The target is YraN, a UPF0102 family protein from Escherichia coli, with the sequence: MATVPTRSGSPRQLTTKQTGDAWEVQARRWLEGKGLRFIAANVNERGGEIDLIMREGRTTVFVEVRYRRSALYGGAAASVTRSKQHKLLQTARLWLARHNGSFDTVDCRFDVVAFTGNEVEWIKDAFNDHS

The starting design is a helical minibinder of 77 residues, with the sequence: QHELVDVLRGYSKDMVRELAAALDRARDRQQLLDMALAIAKRYEPGIDEESIRKVFGVMYAARTDPELRAAIRRLAE

Computed backbone of the complex, before any changes:
């Protein structure tokens, strides 16, 4: 296992990796029930944040967690704005680099898990870095 | 785990007590979140969207997490 010693002068990233809000915990438990394995939550890189990082088989799955109080707030799929997508892609790129990986060397994808009252919607491969 | 109940520590005991009662009374998660919204608006009429989101997450989680549910009840006492 390659545990790179942090410089201890930047403990903030370690403290910000603590369990965040309950929606992220619920999404983690839900995805674990679907067979995915947990890697990390509430990951911060240079001001961007990834809610969850999971593993499905050999694929690293970056998960955006969303909620809607009820179906009356409309909205089917929880689309991610282009600006948010760019931030997520950059954050994932930095995280992969810290773990000696890249989009070219690691099978990965970006998913959305959206909670709406009594329903959970899981959108696999919701966006990617294709140009 | 204990971190999740901390979301509720900033609210009055009366509010937390009503949220705990909603956990016992709600038939499903949709009803639970509707009840939680009404409770939050009554006790905290200026509550912002991010704070409400955090309360909703805790209530949603507590429905199927006995330790979190018990922690909420203790906070309400």
């Amino acid at each position: 296992m390659a545990t790179v010693p942090t410089r201890s002068g930047s403990p903030r990233q370690l403290t910000t990796k603590q369990t965040g809000d309950a929606w992220e915990v619920q999404a983690r438990r839900w995805l674990e029930g679907k067979g995915l394995r947990f890697i990390a939550a509430n990951v911060n890189e240079r001001g961007g944040e990834i809610d969850l990082i999971m593993r499905e088989g050999r694929t690293t799955v970056f998960v955006e967690v969303r909620y809607r109080r009820s179906a009356l707030y409309g909205g089917a799929a929880a689309s991610v704005t282009r600006s948010k997508q760019h931030k997520l892609l950059q954050t994932a790129r930095l995280w992969l680099a810290r773990h000696n990986g890249s989009f070219d060397t690691v099978d990965c994808r970006f998913d959305v898990v959206a909670f709406t009252g009594n329903e959970v919607e899981w959108i696999k491969d919701a966006f990617n870095d294709h140009s | 785990q204990h971190e999740l109940v901390d979301v509720l520590r900033g609210y009055s005991k009366d509010m937390v007590r009503e949220l705990a009662a909603a956990l016992d009374r709600a038939r499903d998660r949709q009803q639970l979140l509707d009840m939680a919204l009404a409770i939050a608006k009554r006790y905290e009429p200026g509550i912002d969207e991010e704070s409400i989101r955090k309360v909703f997450g805790v209530m949603y989680a507590a429905r199927t997490d006995p330790e979190l549910r018990a922690a909420i009840r203790r906070l309400a006492e």

The site on YraN combines a helix carrying A22, W23, V25, Q26 and R29 with the strand residues Y67, F115 and V120. Adjoining loops contribute the charged D21 and R69, along with G117 and N118. The binder meets this surface with helix 4, the beginnings of helices 1 and 3, and nearby loops.

None of the binders described here has been made or assayed, so all structures and effects on binding are predictions. Each step compares a replacement with the reference, meaning the best design up to that point, which is initially the starting design.

## Step 1: D65Q

If D65Q is applied to the binder, binding is predicted to go down. Binder D65 lies in the loop after helix 4 and forms a salt bridge with target R29. Glutamine remains polar but has no negative charge to pair with the arginine, which probably accounts for the decline, although the variant cannot be placed reliably on the target. The reference keeps D65.

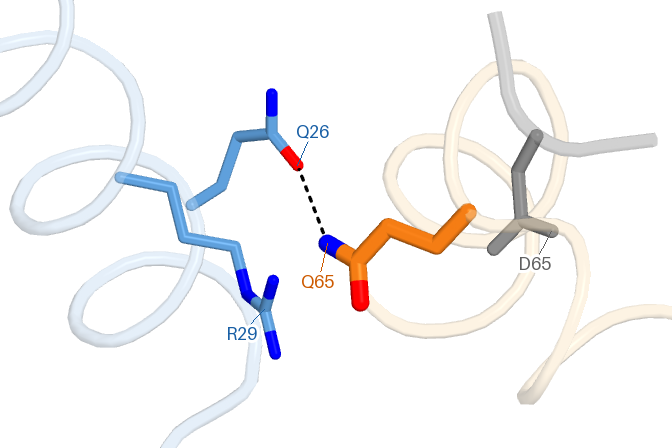
Binder replacement D65Q near target Q26 and R29, with the old side chain in gray, the new one in orange and target residues in blue. In every panel, a dashed line is a polar contact in that particular model; some don't hold up in repeat predictions, and the text doesn't count them.

## Step 2: R53D

With R53D, the modelled binder appears to hold the target far less tightly. R53, on binder helix 4, forms a salt bridge with target D21 and rests against target W23, to which its backbone also hydrogen bonds. The variant's binding geometry is uncertain, but aspartate would bring a like charge toward D21 and offer much less surface to the tryptophan ring. The replacement is set aside.

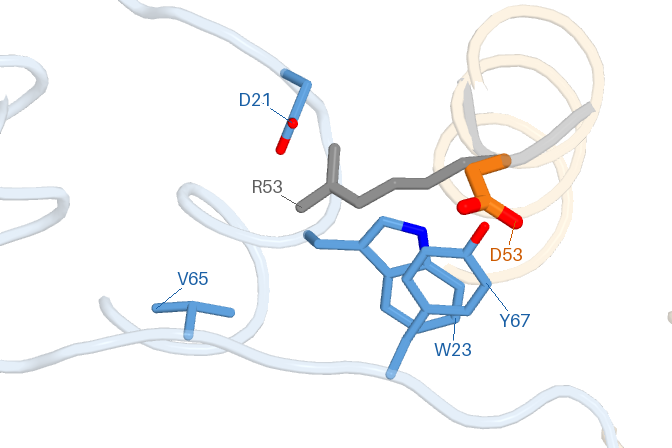
R53D superimposed on the reference pose, with target D21, W23, V65 and Y67.

## Step 3: Q30Y

The prediction for Q30Y, in short, is much worse binding. Near the start of binder helix 3, Q30 hydrogen bonds to the backbone of target R69, lies against G117 and bonds through its own backbone to N118. No dependable arrangement emerges for the tyrosine variant. A rigid aromatic ring plausibly cannot reproduce the way the glutamine amide fits between these target loops, and Q30 stays.

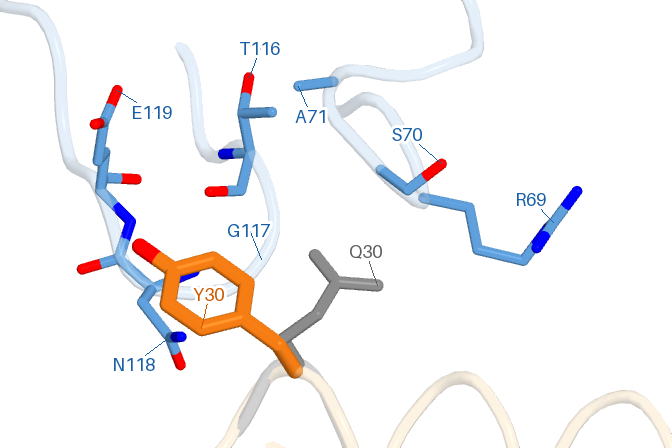
Q30Y overlaid on the reference pose, among target R69, S70, G117, N118 and their neighbours.

## Step 4: L4V

L4V, compared with the reference, is predicted to reduce affinity for the target sharply. L4, on binder helix 1, makes hydrophobic contact with A22 and V25 of the target helix. Valine is also nonpolar, but it is shorter and branches next to the backbone, which suits a helix less well. Lost reach is a reasonable explanation, though the model leaves the variant's position unresolved. Leucine is retained.

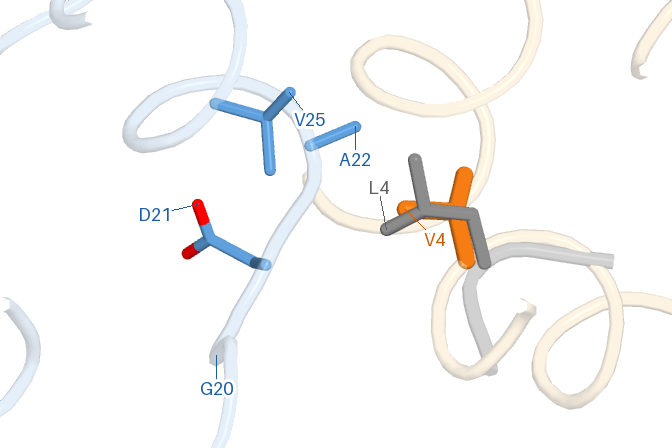
L4V placed on the reference pose, beside target G20, D21, A22 and V25.

## Step 5: F56D

If F56D is introduced, computed binding rises substantially. F56, on binder helix 4, leans against target Y67 and R69 without forming polar bonds. Aspartate preserves the contact with Y67, adds a hydrogen bond to it and forms a salt bridge with R69. The tyrosine hydroxyl and the positive arginine seem to make this patch better suited to a carboxylate than to a hydrocarbon ring. The F56D variant becomes the reference.

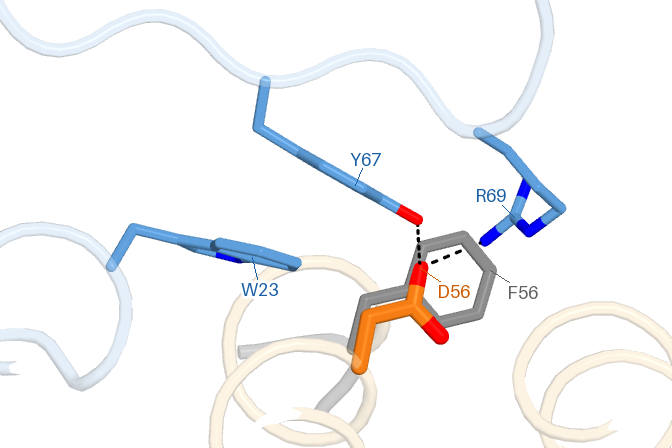
F56D with target W23, Y67 and R69.

## Step 6: D56L

With D56L, the binder is expected to bind much less tightly. Leucine can supply neither the hydrogen bond to target Y67 nor the salt bridge to target R69 that binder D56 provides, and the resulting complex is poorly defined. Since both phenylalanine and leucine rank well below aspartate, polar complementarity appears to matter more here than hydrophobic surface. D56 is carried forward.

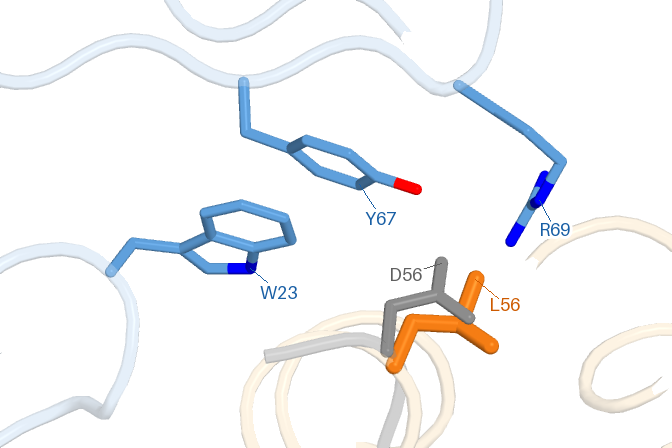
D56L superimposed on the reference pose, with target W23, Y67 and R69.

## Step 7: V58N

In brief, V58N is predicted to bind far worse. V58, on binder helix 4, only grazes target A22, and the asparagine variant has no reliable placement. So marginal a contact does not explain so large a loss. One possibility is that valine supports the binder's own hydrophobic packing, which a polar residue of low helix propensity would disturb. The reference is unchanged.

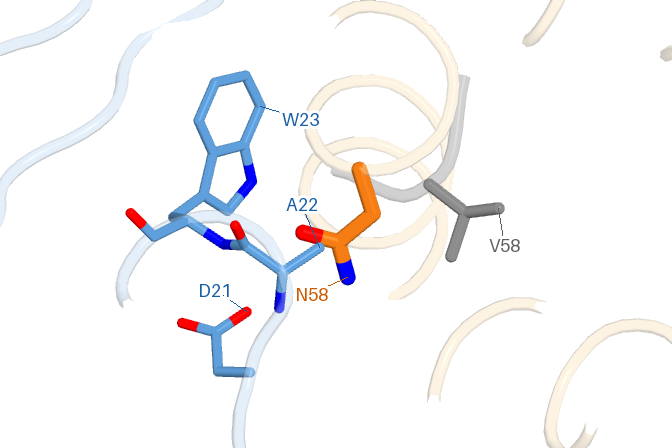
V58N overlaid on the reference pose, near target D21, W23 and A22.

## Step 8: R53F

Relative to the reference, R53F is predicted to lower affinity greatly. Binder R53 now lies against target Y67 as well as W23, and still pairs with D21. Phenylalanine could in principle meet those aromatic rings, but it cannot form the salt bridge, and no clear binding mode is found. Bulk alone seems to be a poor substitute for a flexible, positively charged side chain, and arginine remains.

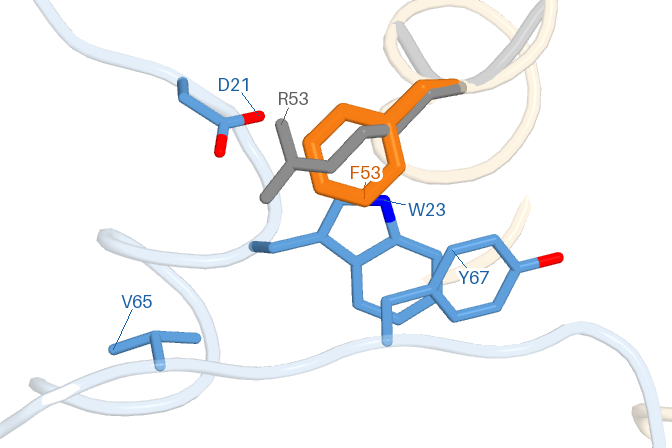
R53F placed on the reference pose, with target D21, W23, V65 and Y67.

## Step 9: Q30I

If Q30I is applied, binding is expected to fall steeply. In the reference, binder Q30 hydrogen bonds to the backbone of target R69 and, through its main chain, to target N118. Isoleucine is much smaller than the tyrosine of step 3, yet it too leaves the complex uncertain. This suggests that the missing amide matters apart from any crowding. The replacement is not kept.

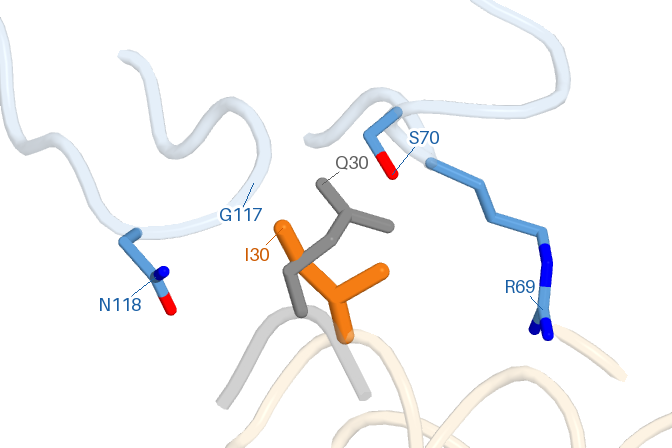
Q30I with target R69, S70, G117 and N118.

## Step 10: Q30W

With Q30W, the binder appears in the model to bind far more weakly. Tryptophan has a hydrogen bond donor, but it is fixed in a large ring system that is unlikely to approach the backbone of target R69 as glutamine does. Its actual contacts cannot be assigned with confidence. Together with tyrosine and isoleucine, it points to a need for a slender polar side chain, and the binder keeps Q30.

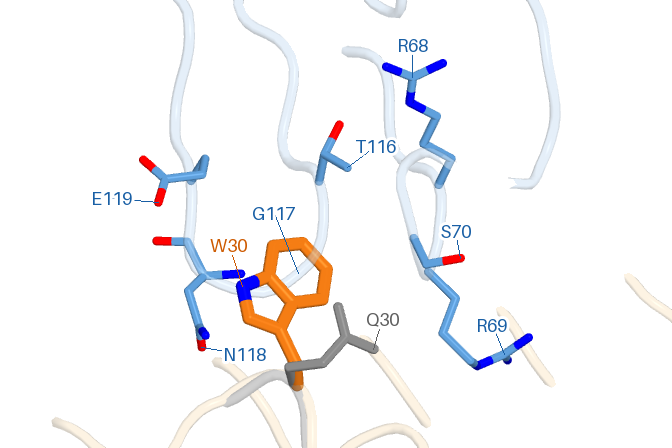
Q30W superimposed on the reference pose, among target R69, S70, G117, N118 and adjacent residues.

## Step 11: G57F

For G57F, the short answer is worse predicted binding. G57, on binder helix 4, makes only glancing contact with target A22 and W23, whereas phenylalanine settles against both and against Q26. The binder shifts, however. Its Q30 gains a hydrogen bond to the backbone of target G117, but its L4 leaves target A22 and V25, and its Y60 leaves target F115. The ring seems to gain local contact at the expense of more valuable packing elsewhere, and glycine is retained.

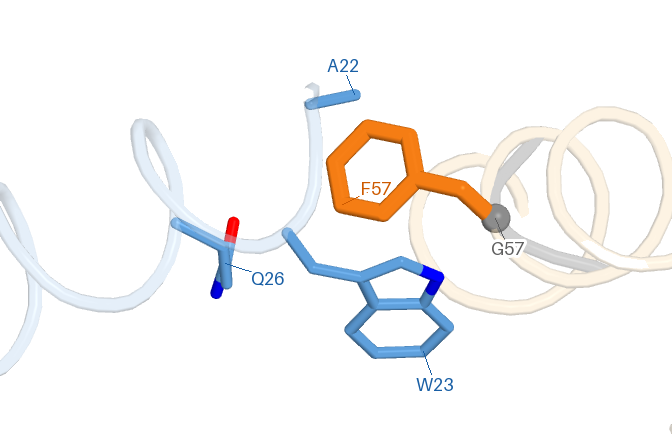
G57F with the previous binder laid onto the new pose, beside target A22, W23 and Q26.

## Step 12: R53A

R53A, set against the reference, is predicted to weaken affinity severely. Alanine suits a helix and could still offer a backbone hydrogen bond to target W23, but it lacks the charge that pairs with D21 and the length that covers W23 and Y67. The model gives no trustworthy orientation for it. Because simple truncation is also costly, the losses with aspartate and phenylalanine probably reflect the absence of arginine more than repulsion or crowding alone. Binder R53 stays.

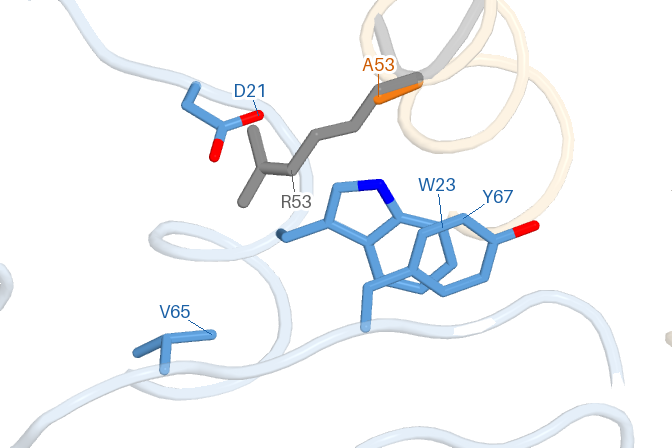
R53A overlaid on the reference pose, with target D21, W23, V65 and Y67.

## Step 13: L37A

If L37A is made in the binder, predicted binding goes up. Position 37, on helix 3, contacts target R69 as either leucine or alanine. The difference appears a helical turn away, where binder L33 comes into contact with target W23 and G117. The smaller side chain may leave room for this face of the helix to settle more closely. L37A joins F56D in the reference.

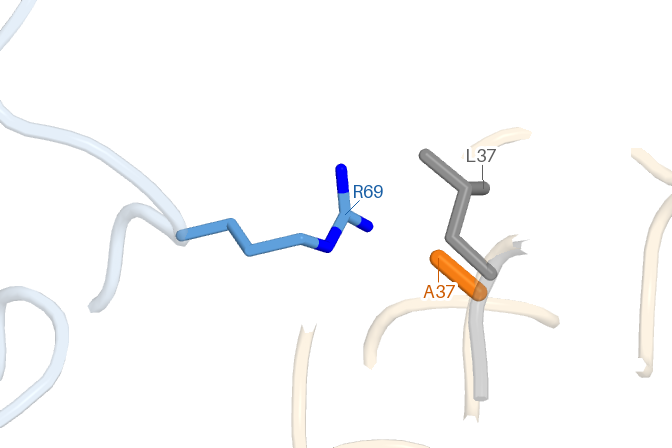
L37A beside target R69.

## Step 14: E3P

With E3P, the binder is computed to bind less tightly. E3, near the start of binder helix 1, brushes target T19, and proline makes a similarly faint contact with target Q18. These contacts do little to explain the decline. Proline removes a charge and constrains the backbone next to binder L4, and either change could contribute. Glutamate is kept.

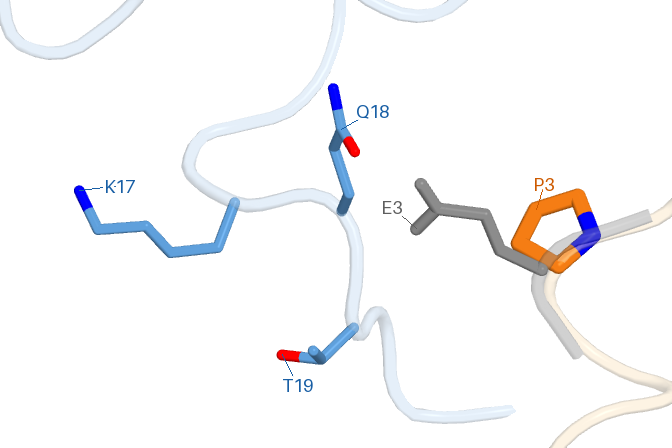
E3P near target K17, Q18 and T19.

## Step 15: A61V

Put briefly, A61V is predicted to improve binding. On binder helix 4, A61 touches target Q26, while valine contacts target A22 instead. A modestly larger hydrophobic group plausibly fits the nonpolar surface around A22 better, close to where binder L4 also rests. The replacement is carried into the reference.

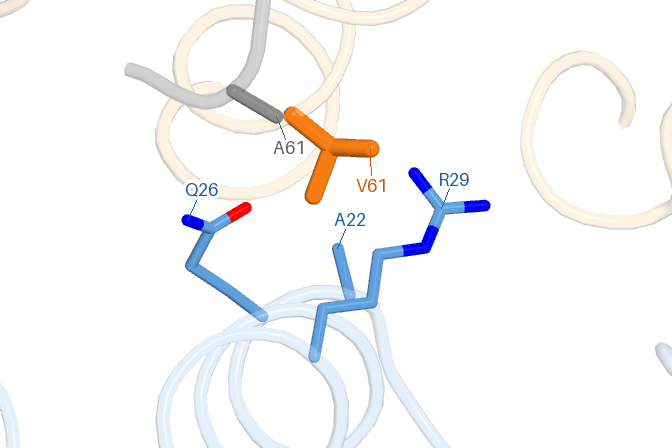
A61V with target A22, Q26 and R29.

## Step 16: Y60H

Y60H, compared with the reference, is predicted to reduce affinity by a wide margin. Y60, on binder helix 4, nestles against target W23, Q26 and F115, spanning the helix and strand portions of the site. Histidine is smaller and more polar, and probably fills this largely aromatic space less well, though the variant's placement is too uncertain to confirm it. Tyrosine remains.

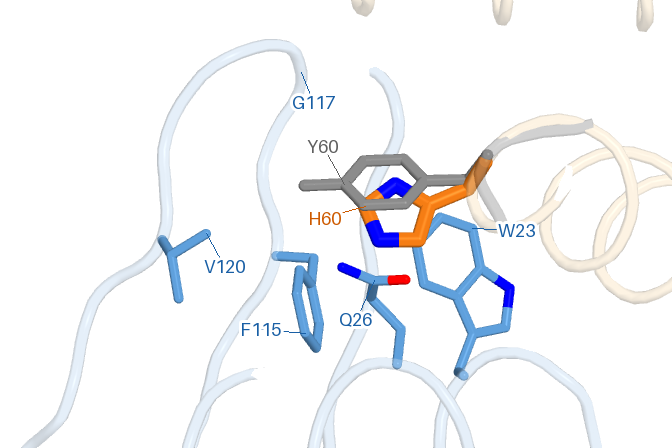
Y60H placed on the reference pose, with target W23, Q26, F115, G117 and V120.

## The resulting design and the target's preferences

The best design of the series is L37A+F56D+A61V, which is predicted to bind far better than the start and has a confidently modelled interface. Its sequence is: QHELVDVLRGYSKDMVRELAAALDRARDRQQLLDMAAAIAKRYEPGIDEESIRKVDGVMYVARTDPELRAAIRRLAE

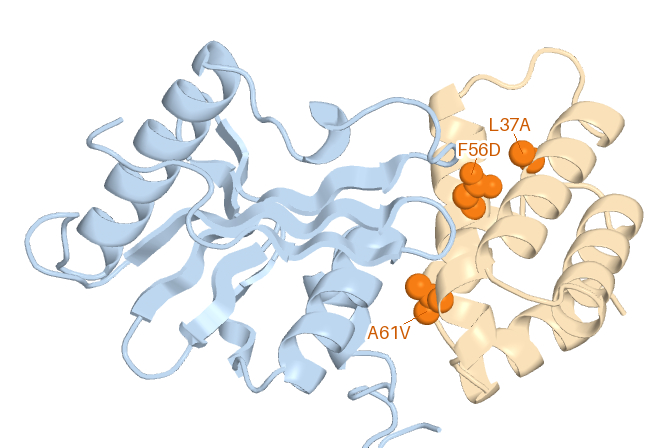
The whole final complex, with the target in pale blue, the binder in pale orange and the side chains that differ from the start as orange spheres.

The predictions favor a binder whose helix 4 covers the target's aromatic residues while matching the charges around them. This calls for arginine at position 53 to pair with target D21 and lie along W23 and Y67, aspartate at 56 to engage target Y67 and R69, and tyrosine at 60 against target W23, Q26 and F115. In the final model, binder E49 also pairs with target R69, although no replacement probes its contribution.

Around this centre, the preferred binder residues are glutamine at 30 for the target's loop backbone, leucine at 4 for target A22 and V25, and an acidic residue at 65 for target R29. Modest adjustments of size are also favored: alanine at 37 accompanies new packing by binder L33, and valine at 61 reaches target A22.

The same predictions argue against removing the charges at binder positions 53, 56 or 65, placing aromatic or hydrophobic residues at 30, or shrinking the side chains at 4 and 60. They also disfavor a large ring at 57, asparagine at 58 and proline at 3, so a position with little target contact cannot be assumed free to vary.